# A minibinder along the strands of a scytonemin biosynthesis protein

The starting design is a 79-residue minibinder that lays its fifth strand alongside a strand of its target, a scytonemin biosynthesis protein from Cyanophyceae.

Target: MFTRSFSGSAMKYLTQFGLPLLSTLGVATFSMAANAALLVGNTSGNNIVIFDEITGDFRGELIPDNGLLDSPNTFVYGPDGNLYISSGTTPENSAILRFTPEGEFIDVFASGNGLFRPYGVAFGPDGNLYVSSFLSDEILRYNGTTGKFIDVFAQR

Starting design: MATIPLPFPNEKEEQVKLIEETLNKFKEQGLIEDYELERTEEGLAVYLTIPPPKPLNFTLSVPDLDKPGDFISHTIQRR

This is the structural model for those sequences.
């Protein structure tokens, strides 16, 4: 299937749903559990969307553009299985936001202490959260369990 | 292997060159299997072919030539 190379379909996942419309044979209809999926976070789209990992079919939005995300850059799973998303363009709204793996907002996990336009976010081998703060030219370190600021790990 | 689209609203030649340079490095590193670009009515569509089960998280990030100081970024995470 090559229709997703697309002529009329190229931006469709900004506004569309991928639904399987196939019927199965009448003897047994087995419910396909959600296949393994790829999440795509879009900085300009303020959203995270879902694709089927096997077929590449669009499966909808994990987190829509509903005002929670502002220019999200990266995200990772944490040790608790939640999503940790870099978000924000001002010192006031710059944060690492925590969402369930299903895309429900939990809280602002880490913020402040000079965080300004977070880009990269990662949990280090020590269990701490490392955040690149693009507009302050720093890497900030937060406690990976509590979100409490630890120190400036590196700066330019 | 799935092929997924990433939209880029800016299709200027300089932007396309930055995207291709980054994607060529990703291919050399094994983060992606292949890529294809297509111009569309909405901009540029970048199709990535994602190899099984290697990198679980990477970000394609390029300077936004229409908004100096900003980046256009897409982060891909295996769910």
């Amino acid at each position: 299937m090559f229709t997703r190379s697309f002529s009329g379909s190229a931006m469709k996942y900004l506004t569309q749903f991928g639904l399987p419309l196939l019927s199965t044979l009448g003897v047994a209809t087995f419910s396909m559990a959600a296949n393994a999926a790829l999440l795509v976070g879009n900085t300009s789209g303020n959203n995270i969307v879902i694709f089927d990992e096997i077929t590449g079919d669009f499966r909808g939005e994990l987190i829509p553009d509903n005002g929670l995300l502002d220019s999200p850059n990266t995200f990772v799973y944490g040790p608790d299985g939640n999503l940790y998303i870099s978000s924000g363009t001002t010192p006031e709204n710059s944060a690492i936001l925590r969402f369930t793996p299903e895309g429900e907002f939990i809280d602002v996990f880490a913020s402040g202490n000079g965080l300004f336009r977070p880009y990269g976010v990662a949990f280090g081998p020590d269990g701490n959260l490392y955040v690149s703060s693009f507009l302050s030219d720093e890497i900030l370190r937060y406690n990976g369990t509590t979100g409490k600021f630890i120190d400036v790990f590196a700066q330019r | 292997m799935a092929t997924i689209p990433l939209p880029f609203p800016n299709e200027k030649e300089e932007q396309v060159k930055l995207i291709e340079e980054t994607l060529n490095k990703f291919k050399e590193q094994g983060l992606i299997e292949d890529y294809e670009l297509e111009r569309t009515e909405e901009g540029l569509a970048v199709y990535l072919t994602i190899p099984p089960p290697k990198p679980l998280n990477f970000t394609l990030s390029v300077p936004d030539l229409d908004k100096p100081g900003d980046f256009i970024s897409h982060t891909i995470q295996r769910r």

Binder Ser73, Thr75, Gln77 and Arg79 form backbone hydrogen bonds with target Thr43, Gly41, Leu39 and Ala37, respectively. All structures and binding effects here are computed, not measured. Edits always refer to the binder, and each variant is compared with its parent, the best design so far.

## The paired strand and its neighbours

What happens with p.Leu18Ile/p.His74Phe? Binder Leu18, in the helix, has no lasting target contact, while His74 hydrogen-bonds to target Asn42.

Result: Predicted affinity increases, and both edits are kept. Phe74 rests against target Val40 and Asn42. Added nonpolar contact may outweigh the lost hydrogen bond, though neither edit is tested alone.

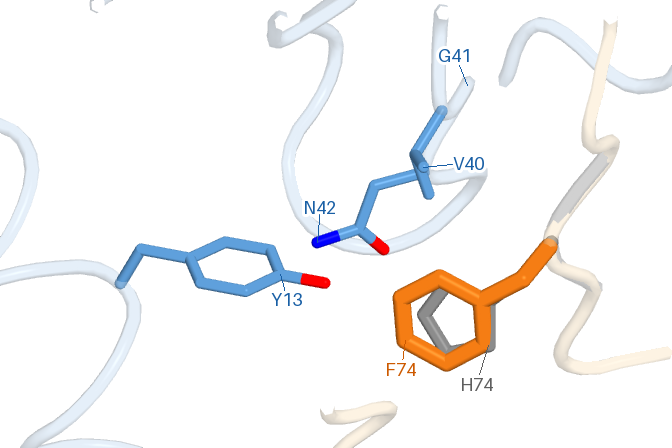
p.His74Phe (old side chain gray, new orange) with target Val40 and Asn42 (blue). The close-ups each come from a single predicted structure, whose polar contacts are dashed; only those that persist from model to model count as bonds in the text.

How does p.Val46Ile/p.Lys67Glu/p.Ser73Asp/p.Gln77His fare? Binder Val46 and Lys67 graze target Phe17 and Ser71, while binder Ser73 and Gln77 pair with target Thr43 and Leu39.

Result: It scores far below the parent, with no reliable pose. A charge at position 73 may disturb the pairing, but the edits cannot be separated.

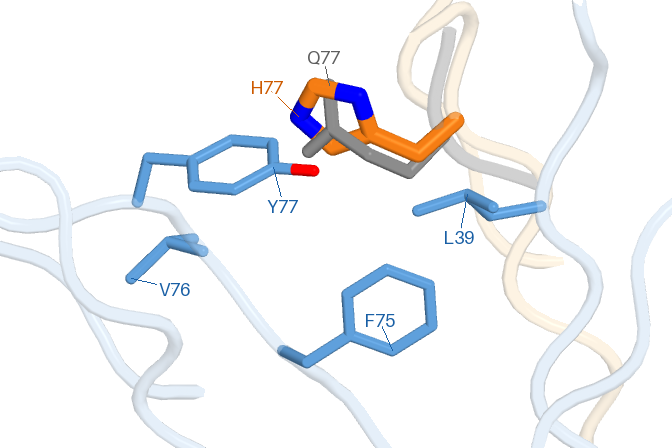
p.Gln77His with target Leu39, Phe75 and Tyr77.

What about p.Gln77Leu alone, where glutamine lies against target Leu39, Phe75 and Tyr77?

Result: It scores level with the parent and is not kept. Leucine makes the same contacts, suggesting that either side chain serves.

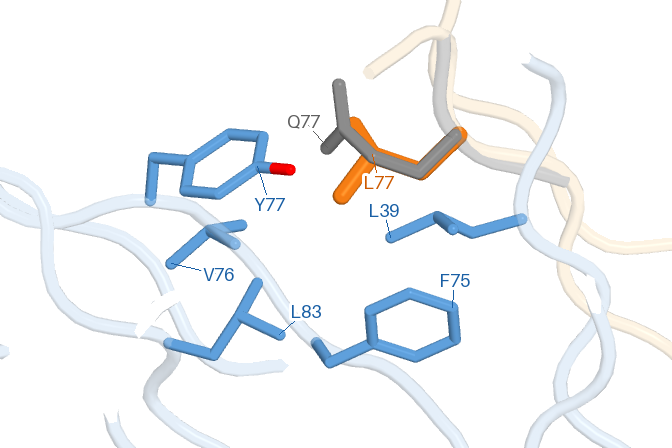
p.Gln77Leu with target Leu39, Phe75 and Tyr77.

What follows from p.Leu6Val/p.Tyr47Ile/p.Asp70Glu/p.Phe71Leu? Binder Leu6 brushes the target, and Tyr47 meets target Phe17. Binder Asp70 bonds to target Arg117 and Tyr119, and binder Phe71 lies against target Tyr119 and Phe134.

Result: Predicted affinity decreases sharply, and no dependable pose emerges. Removing two aromatic rings from the interface is a plausible cause.

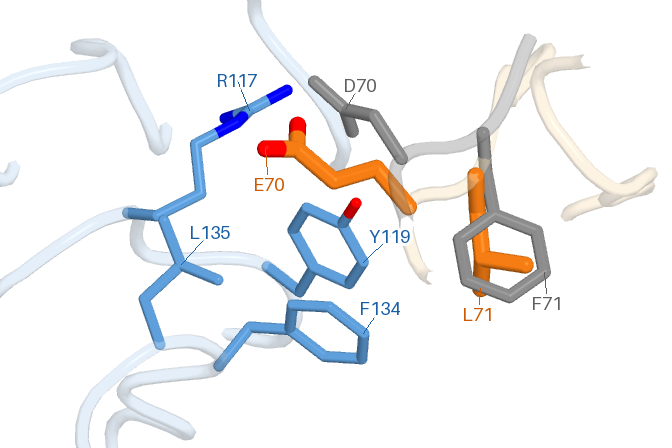
p.Asp70Glu/p.Phe71Leu with target Arg117, Tyr119 and Phe134.

Where does p.Phe8Gln/p.Thr75Gln land? Binder Phe8 has no stable contact, whereas Thr75 hydrogen-bonds to the backbone of target Asn73 and touches target Thr74 and Phe75.

Result: It scores far below the parent and cannot be placed reliably. Glutamine may be too long to reproduce threonine's close fit.

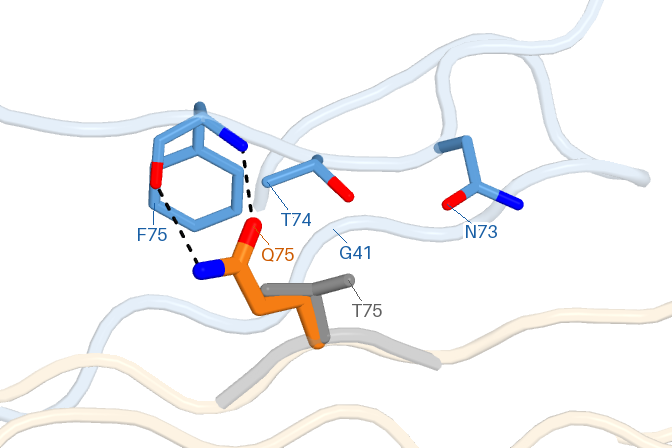
p.Thr75Gln with target Asn73, Thr74 and Phe75.

What does p.Thr59Glu/p.Asp70Ala do? Binder Thr59, in the fourth strand, touches target Thr74, and the binder's loop residue Asp70 forms a salt bridge with target Arg117.

Result: Predicted affinity decreases. Glu59 adds a hydrogen bond to target Asn73, which apparently fails to offset Ala70 losing target Arg117 and Tyr119.

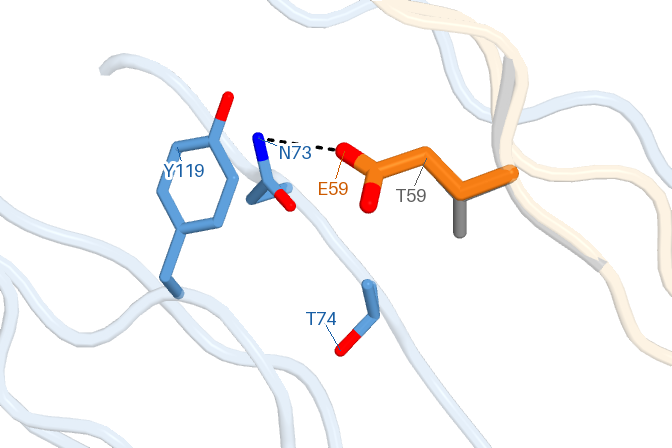
p.Thr59Glu with target Asn73 and Thr74.

And p.Pro7Glu/p.Lys25Glu/p.Asn57Lys/p.Gln77Leu? Binder Pro7 touches target Tyr13, Gln16 and Phe17, while binder Lys25 has no lasting partner. Binder Asn57 bonds to the backbone of target Phe75, a residue that binder Gln77 also contacts.

Result: This variant scores above the parent and replaces it. Lys57 leans on target Val76, Leu77 retains glutamine's contacts, and neither glutamate engages the target. Leucine alone was neutral, so the gain probably involves the other edits.

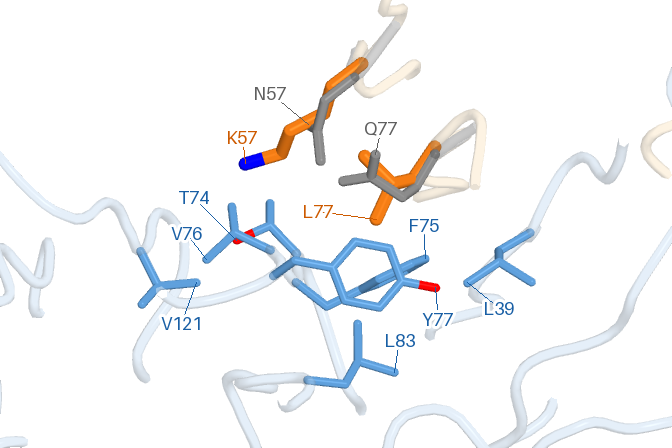
p.Asn57Lys/p.Gln77Leu with target Phe75, Val76 and Tyr77.

## Around target Glu53 and the strand's end

How does p.Pro5Tyr/p.Phe71Leu/p.Leu77Pro/p.Arg78Lys compare? The old residues engage, in order, target Phe51, target Tyr119 and Phe134, the paired target strand, and target Leu38 and Glu53.

Result: It scores far below the parent, without a trustworthy pose. Proline lacks a backbone amide hydrogen and may break the pairing, though the other edits could contribute.

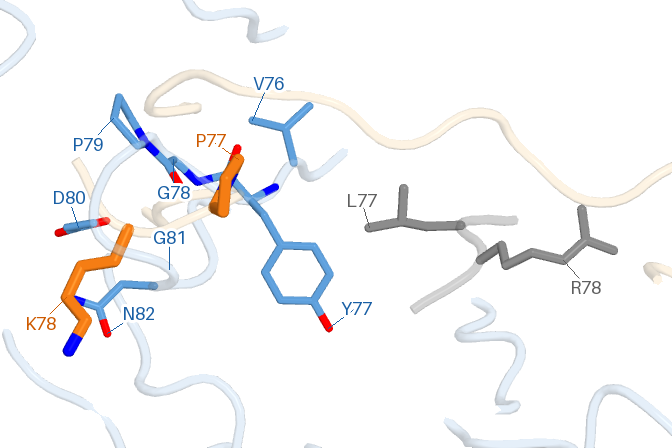
p.Leu77Pro/p.Arg78Lys laid onto the parent's pose, with target Val76 and Tyr77.

What comes of p.Ala2Ser/p.Thr3Ile? Near the binder's amino terminus, Ala2 touches target Glu53 and Ile54, and binder Thr3 skims target Gly56.

Result: Predicted affinity decreases steeply. Ser2 bonds to the backbone of target Glu53 but leaves target Ile54, while Ile3 gains nothing. These small changes hardly explain so large a loss.

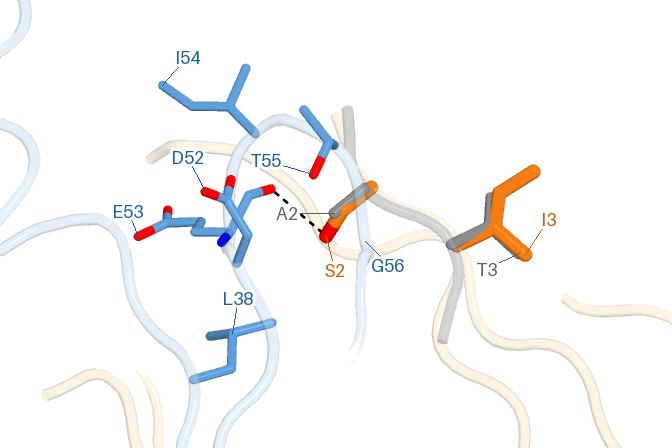
p.Ala2Ser/p.Thr3Ile with target Glu53, Ile54 and Gly56.

What of p.Pro53Arg/p.Leu65Asp, at two loop positions without lasting target contact?

Result: Predicted affinity increases, and both edits carry forward. Binder Arg53 only grazes target Glu53, and Asp65 stays free. Charge attraction might help, but the contacts do not establish why.

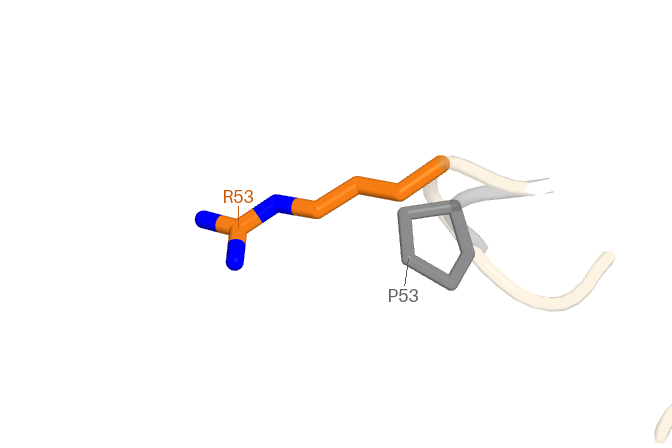
p.Pro53Arg, with no target residue near enough to draw.

How does p.Arg78Tyr do, given that arginine touches target Leu38 and forms a salt bridge with target Glu53?

Result: It scores below the parent. The pose shifts, and tyrosine touches both residues but cannot form the bridge, suggesting that the positive charge matters.

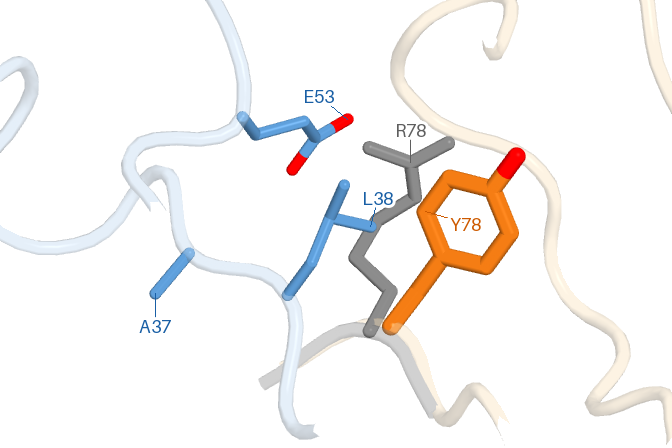
p.Arg78Tyr with target Leu38 and Glu53.

What happens under p.Asp70Met/p.Leu77Tyr? Binder Asp70 bonds to target Arg117 and Tyr119, and binder Leu77 meets target Leu39, Phe75 and Tyr77.

Result: Predicted affinity is about unchanged, and the parent stays. In a shifted pose, Met70 lies against target Thr89 and Arg117, while the new tyrosine keeps the backbone bond and both aromatic neighbours. New packing may compensate for the lost bridge.

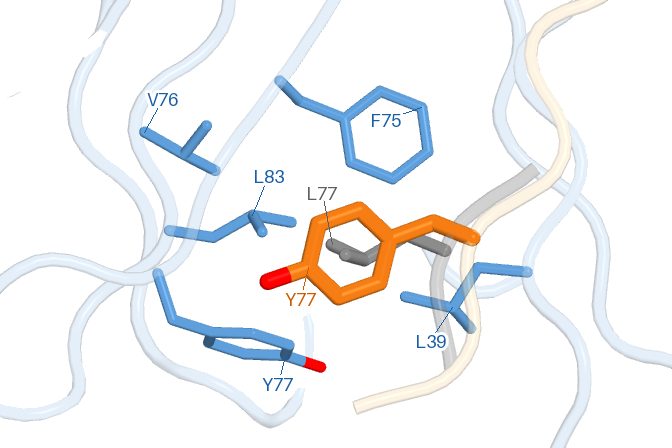
p.Leu77Tyr with target Leu39, Phe75 and Tyr77.

## The outskirts of the interface

What does p.Gln29Glu bring, at a helix position with no stable target contact?

Result: It scores above the parent and takes its place. Glu29 makes no lasting contact either, but the pose shifts and binder Lys54 forms a salt bridge with target Glu53. The benefit therefore seems indirect.

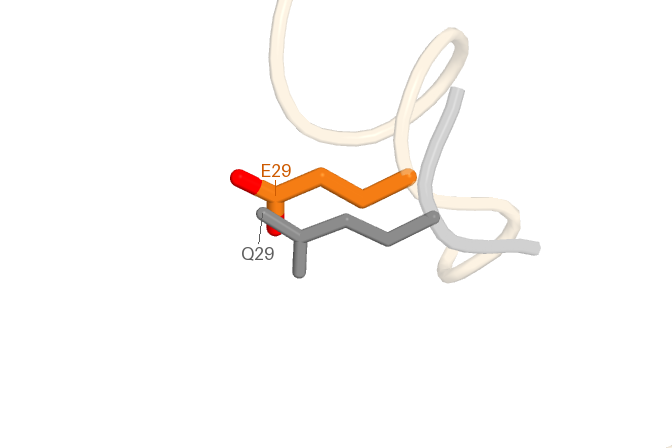
p.Gln29Glu, with no target residue near enough to draw.

And p.Met1Trp, where methionine just brushes target Ile54?

Result: Predicted affinity decreases. Tryptophan makes the same faint contact, the pose moves, and binder Lys54 loses its bridge, which may outweigh contacts gained by binder Ala2 and Arg79.

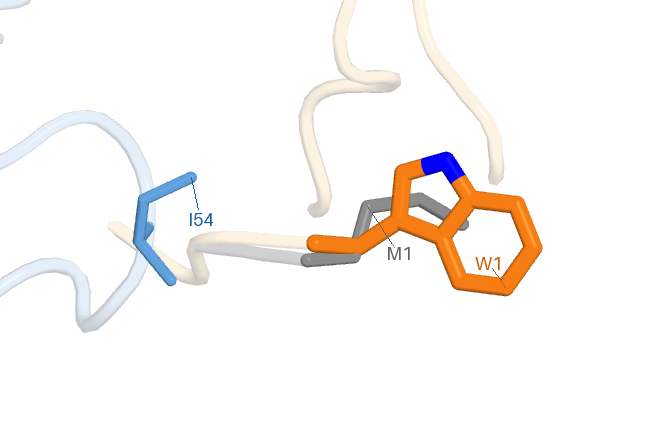
p.Met1Trp with target Ile54.

## The paired strand and the loop before it

Where does p.Asp70Gly/p.Leu77Gln stand? Binder Asp70 bridges to target Arg117, and binder Leu77 touches target Phe75 and Tyr77.

Result: It scores below the parent. Gln77 preserves leucine's contacts, but Gly70 makes none, and binder Lys54 loses its bridge. Since glutamine and leucine were interchangeable earlier, glycine is the likelier cause.

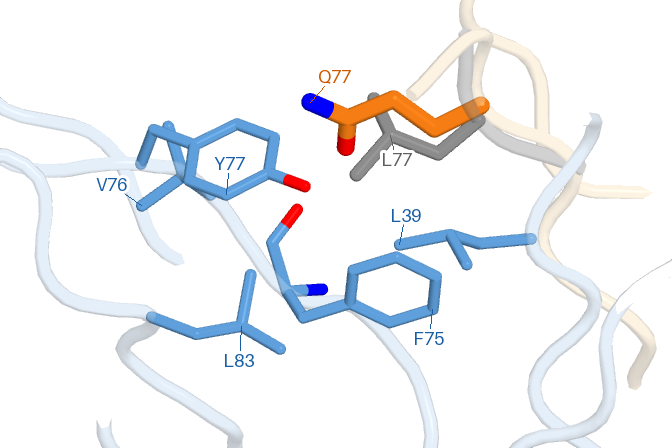
p.Leu77Gln with target Leu39, Phe75 and Tyr77.

What about p.Leu6Val/p.Asp70Phe/p.Phe74Leu/p.Leu77Gln? Besides those same two positions, it changes binder Leu6, which skims target Val40, and binder Phe74, which covers target Val40 and Asn42.

Result: Predicted affinity decreases greatly. In a shifted pose, Phe70 reaches target Thr89, Arg117 and Leu135, but Leu74 leaves target Val40. Lost packing and the missing salt bridges from binder positions 54 and 70 may add up.

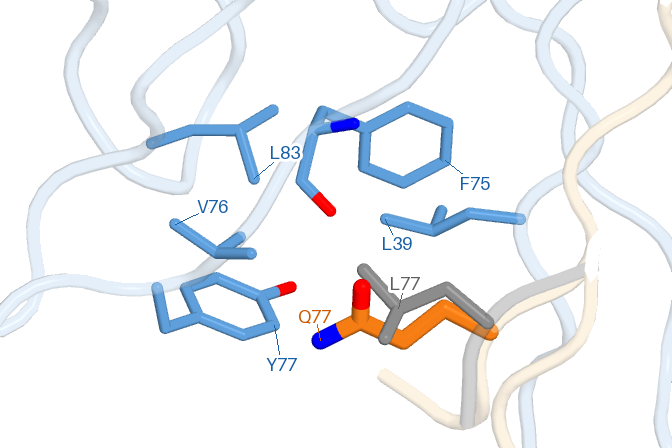
p.Leu77Gln with target Leu39, Phe75 and Tyr77.

How does p.Leu44Lys/p.Ser73Ile turn out? Binder Leu44, in the third strand, has no lasting target contact, and Ser73 pairs with target Thr43.

Result: It scores far below the parent. Ile73 keeps the pairing and adds contact with target Asn73 and Tyr119, while binder Lys54 loses its bridge. The contacts explain little; isoleucine might crowd the site, or lysine might unsettle the binder's fold.

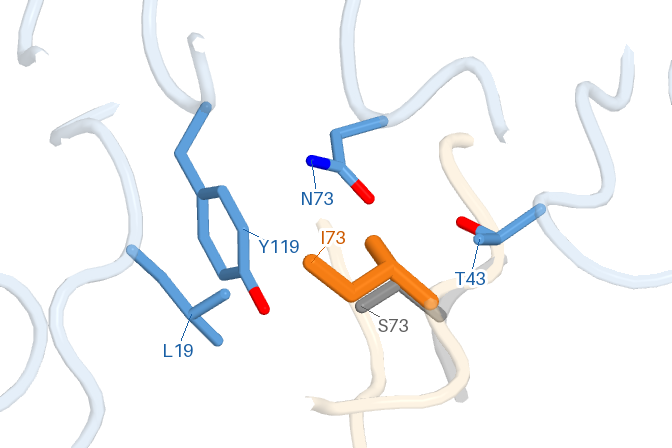
p.Ser73Ile, with the parent laid onto the new pose, beside target Thr43, Asn73 and Tyr119.

What follows from p.Pro5Ser/p.Lys57Glu/p.Phe71Leu/p.Phe74Tyr? Binder Pro5 and Lys57 touch target Phe51 and Val76, respectively. Binder Phe71 meets target Tyr119 and Phe134, and binder Phe74 meets target Val40 and Asn42.

Result: A large decrease in predicted affinity follows. Tyr74 holds its contacts, but Ser5 and Glu57 scarcely reach the target, and Leu71 loses target Phe134. Thinner packing at several sites is a likely reason.

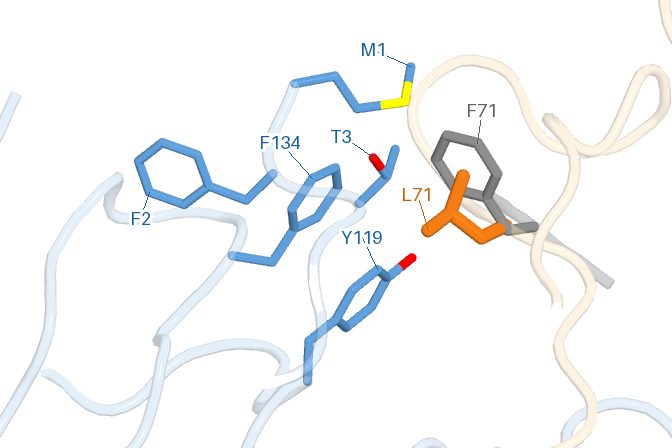
p.Phe71Leu with target Tyr119 and Phe134.

## The whole interface

The best design is the p.Gln29Glu variant, which scores far above the start. Altogether it carries p.Pro7Glu/p.Leu18Ile/p.Lys25Glu/p.Gln29Glu/p.Pro53Arg/p.Asn57Lys/p.Leu65Asp/p.His74Phe/p.Gln77Leu.

Its sequence: MATIPLEFPNEKEEQVKIIEETLNEFKEEGLIEDYELERTEEGLAVYLTIPPRKPLKFTLSVPDDDKPGDFISFTILRR

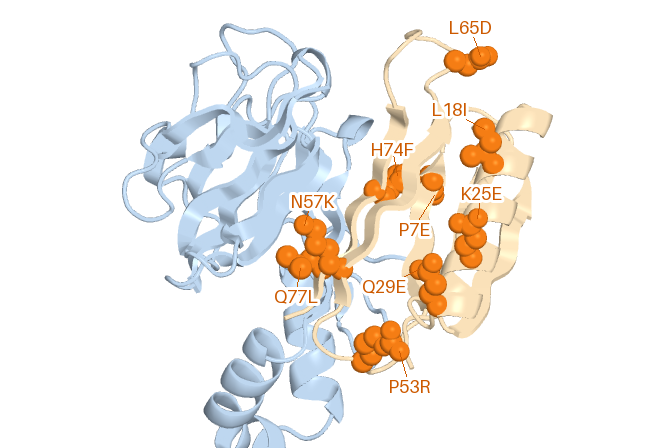
The final complex, with the target pale blue, the binder pale orange and side chains changed from the start as orange spheres.

The predictions favor a binder strand paired with target Leu39, Gly41 and Thr43, with small polar side chains at binder positions 73 and 75 and leucine or glutamine at 77. They favor phenylalanine at binder position 71, against target Tyr119 and Phe134, and at 74, near target Val40. Most of these preferences are inferred from combined edits.

Around the strand, they favor complementary charges: binder Arg78 and Lys54 toward target Glu53, and binder Asp70 toward target Arg117, although methionine may substitute at 70. They argue against proline within the paired strand, charge or bulk at 73, leucine at 71, alanine or glycine at 70, and tyrosine at 78.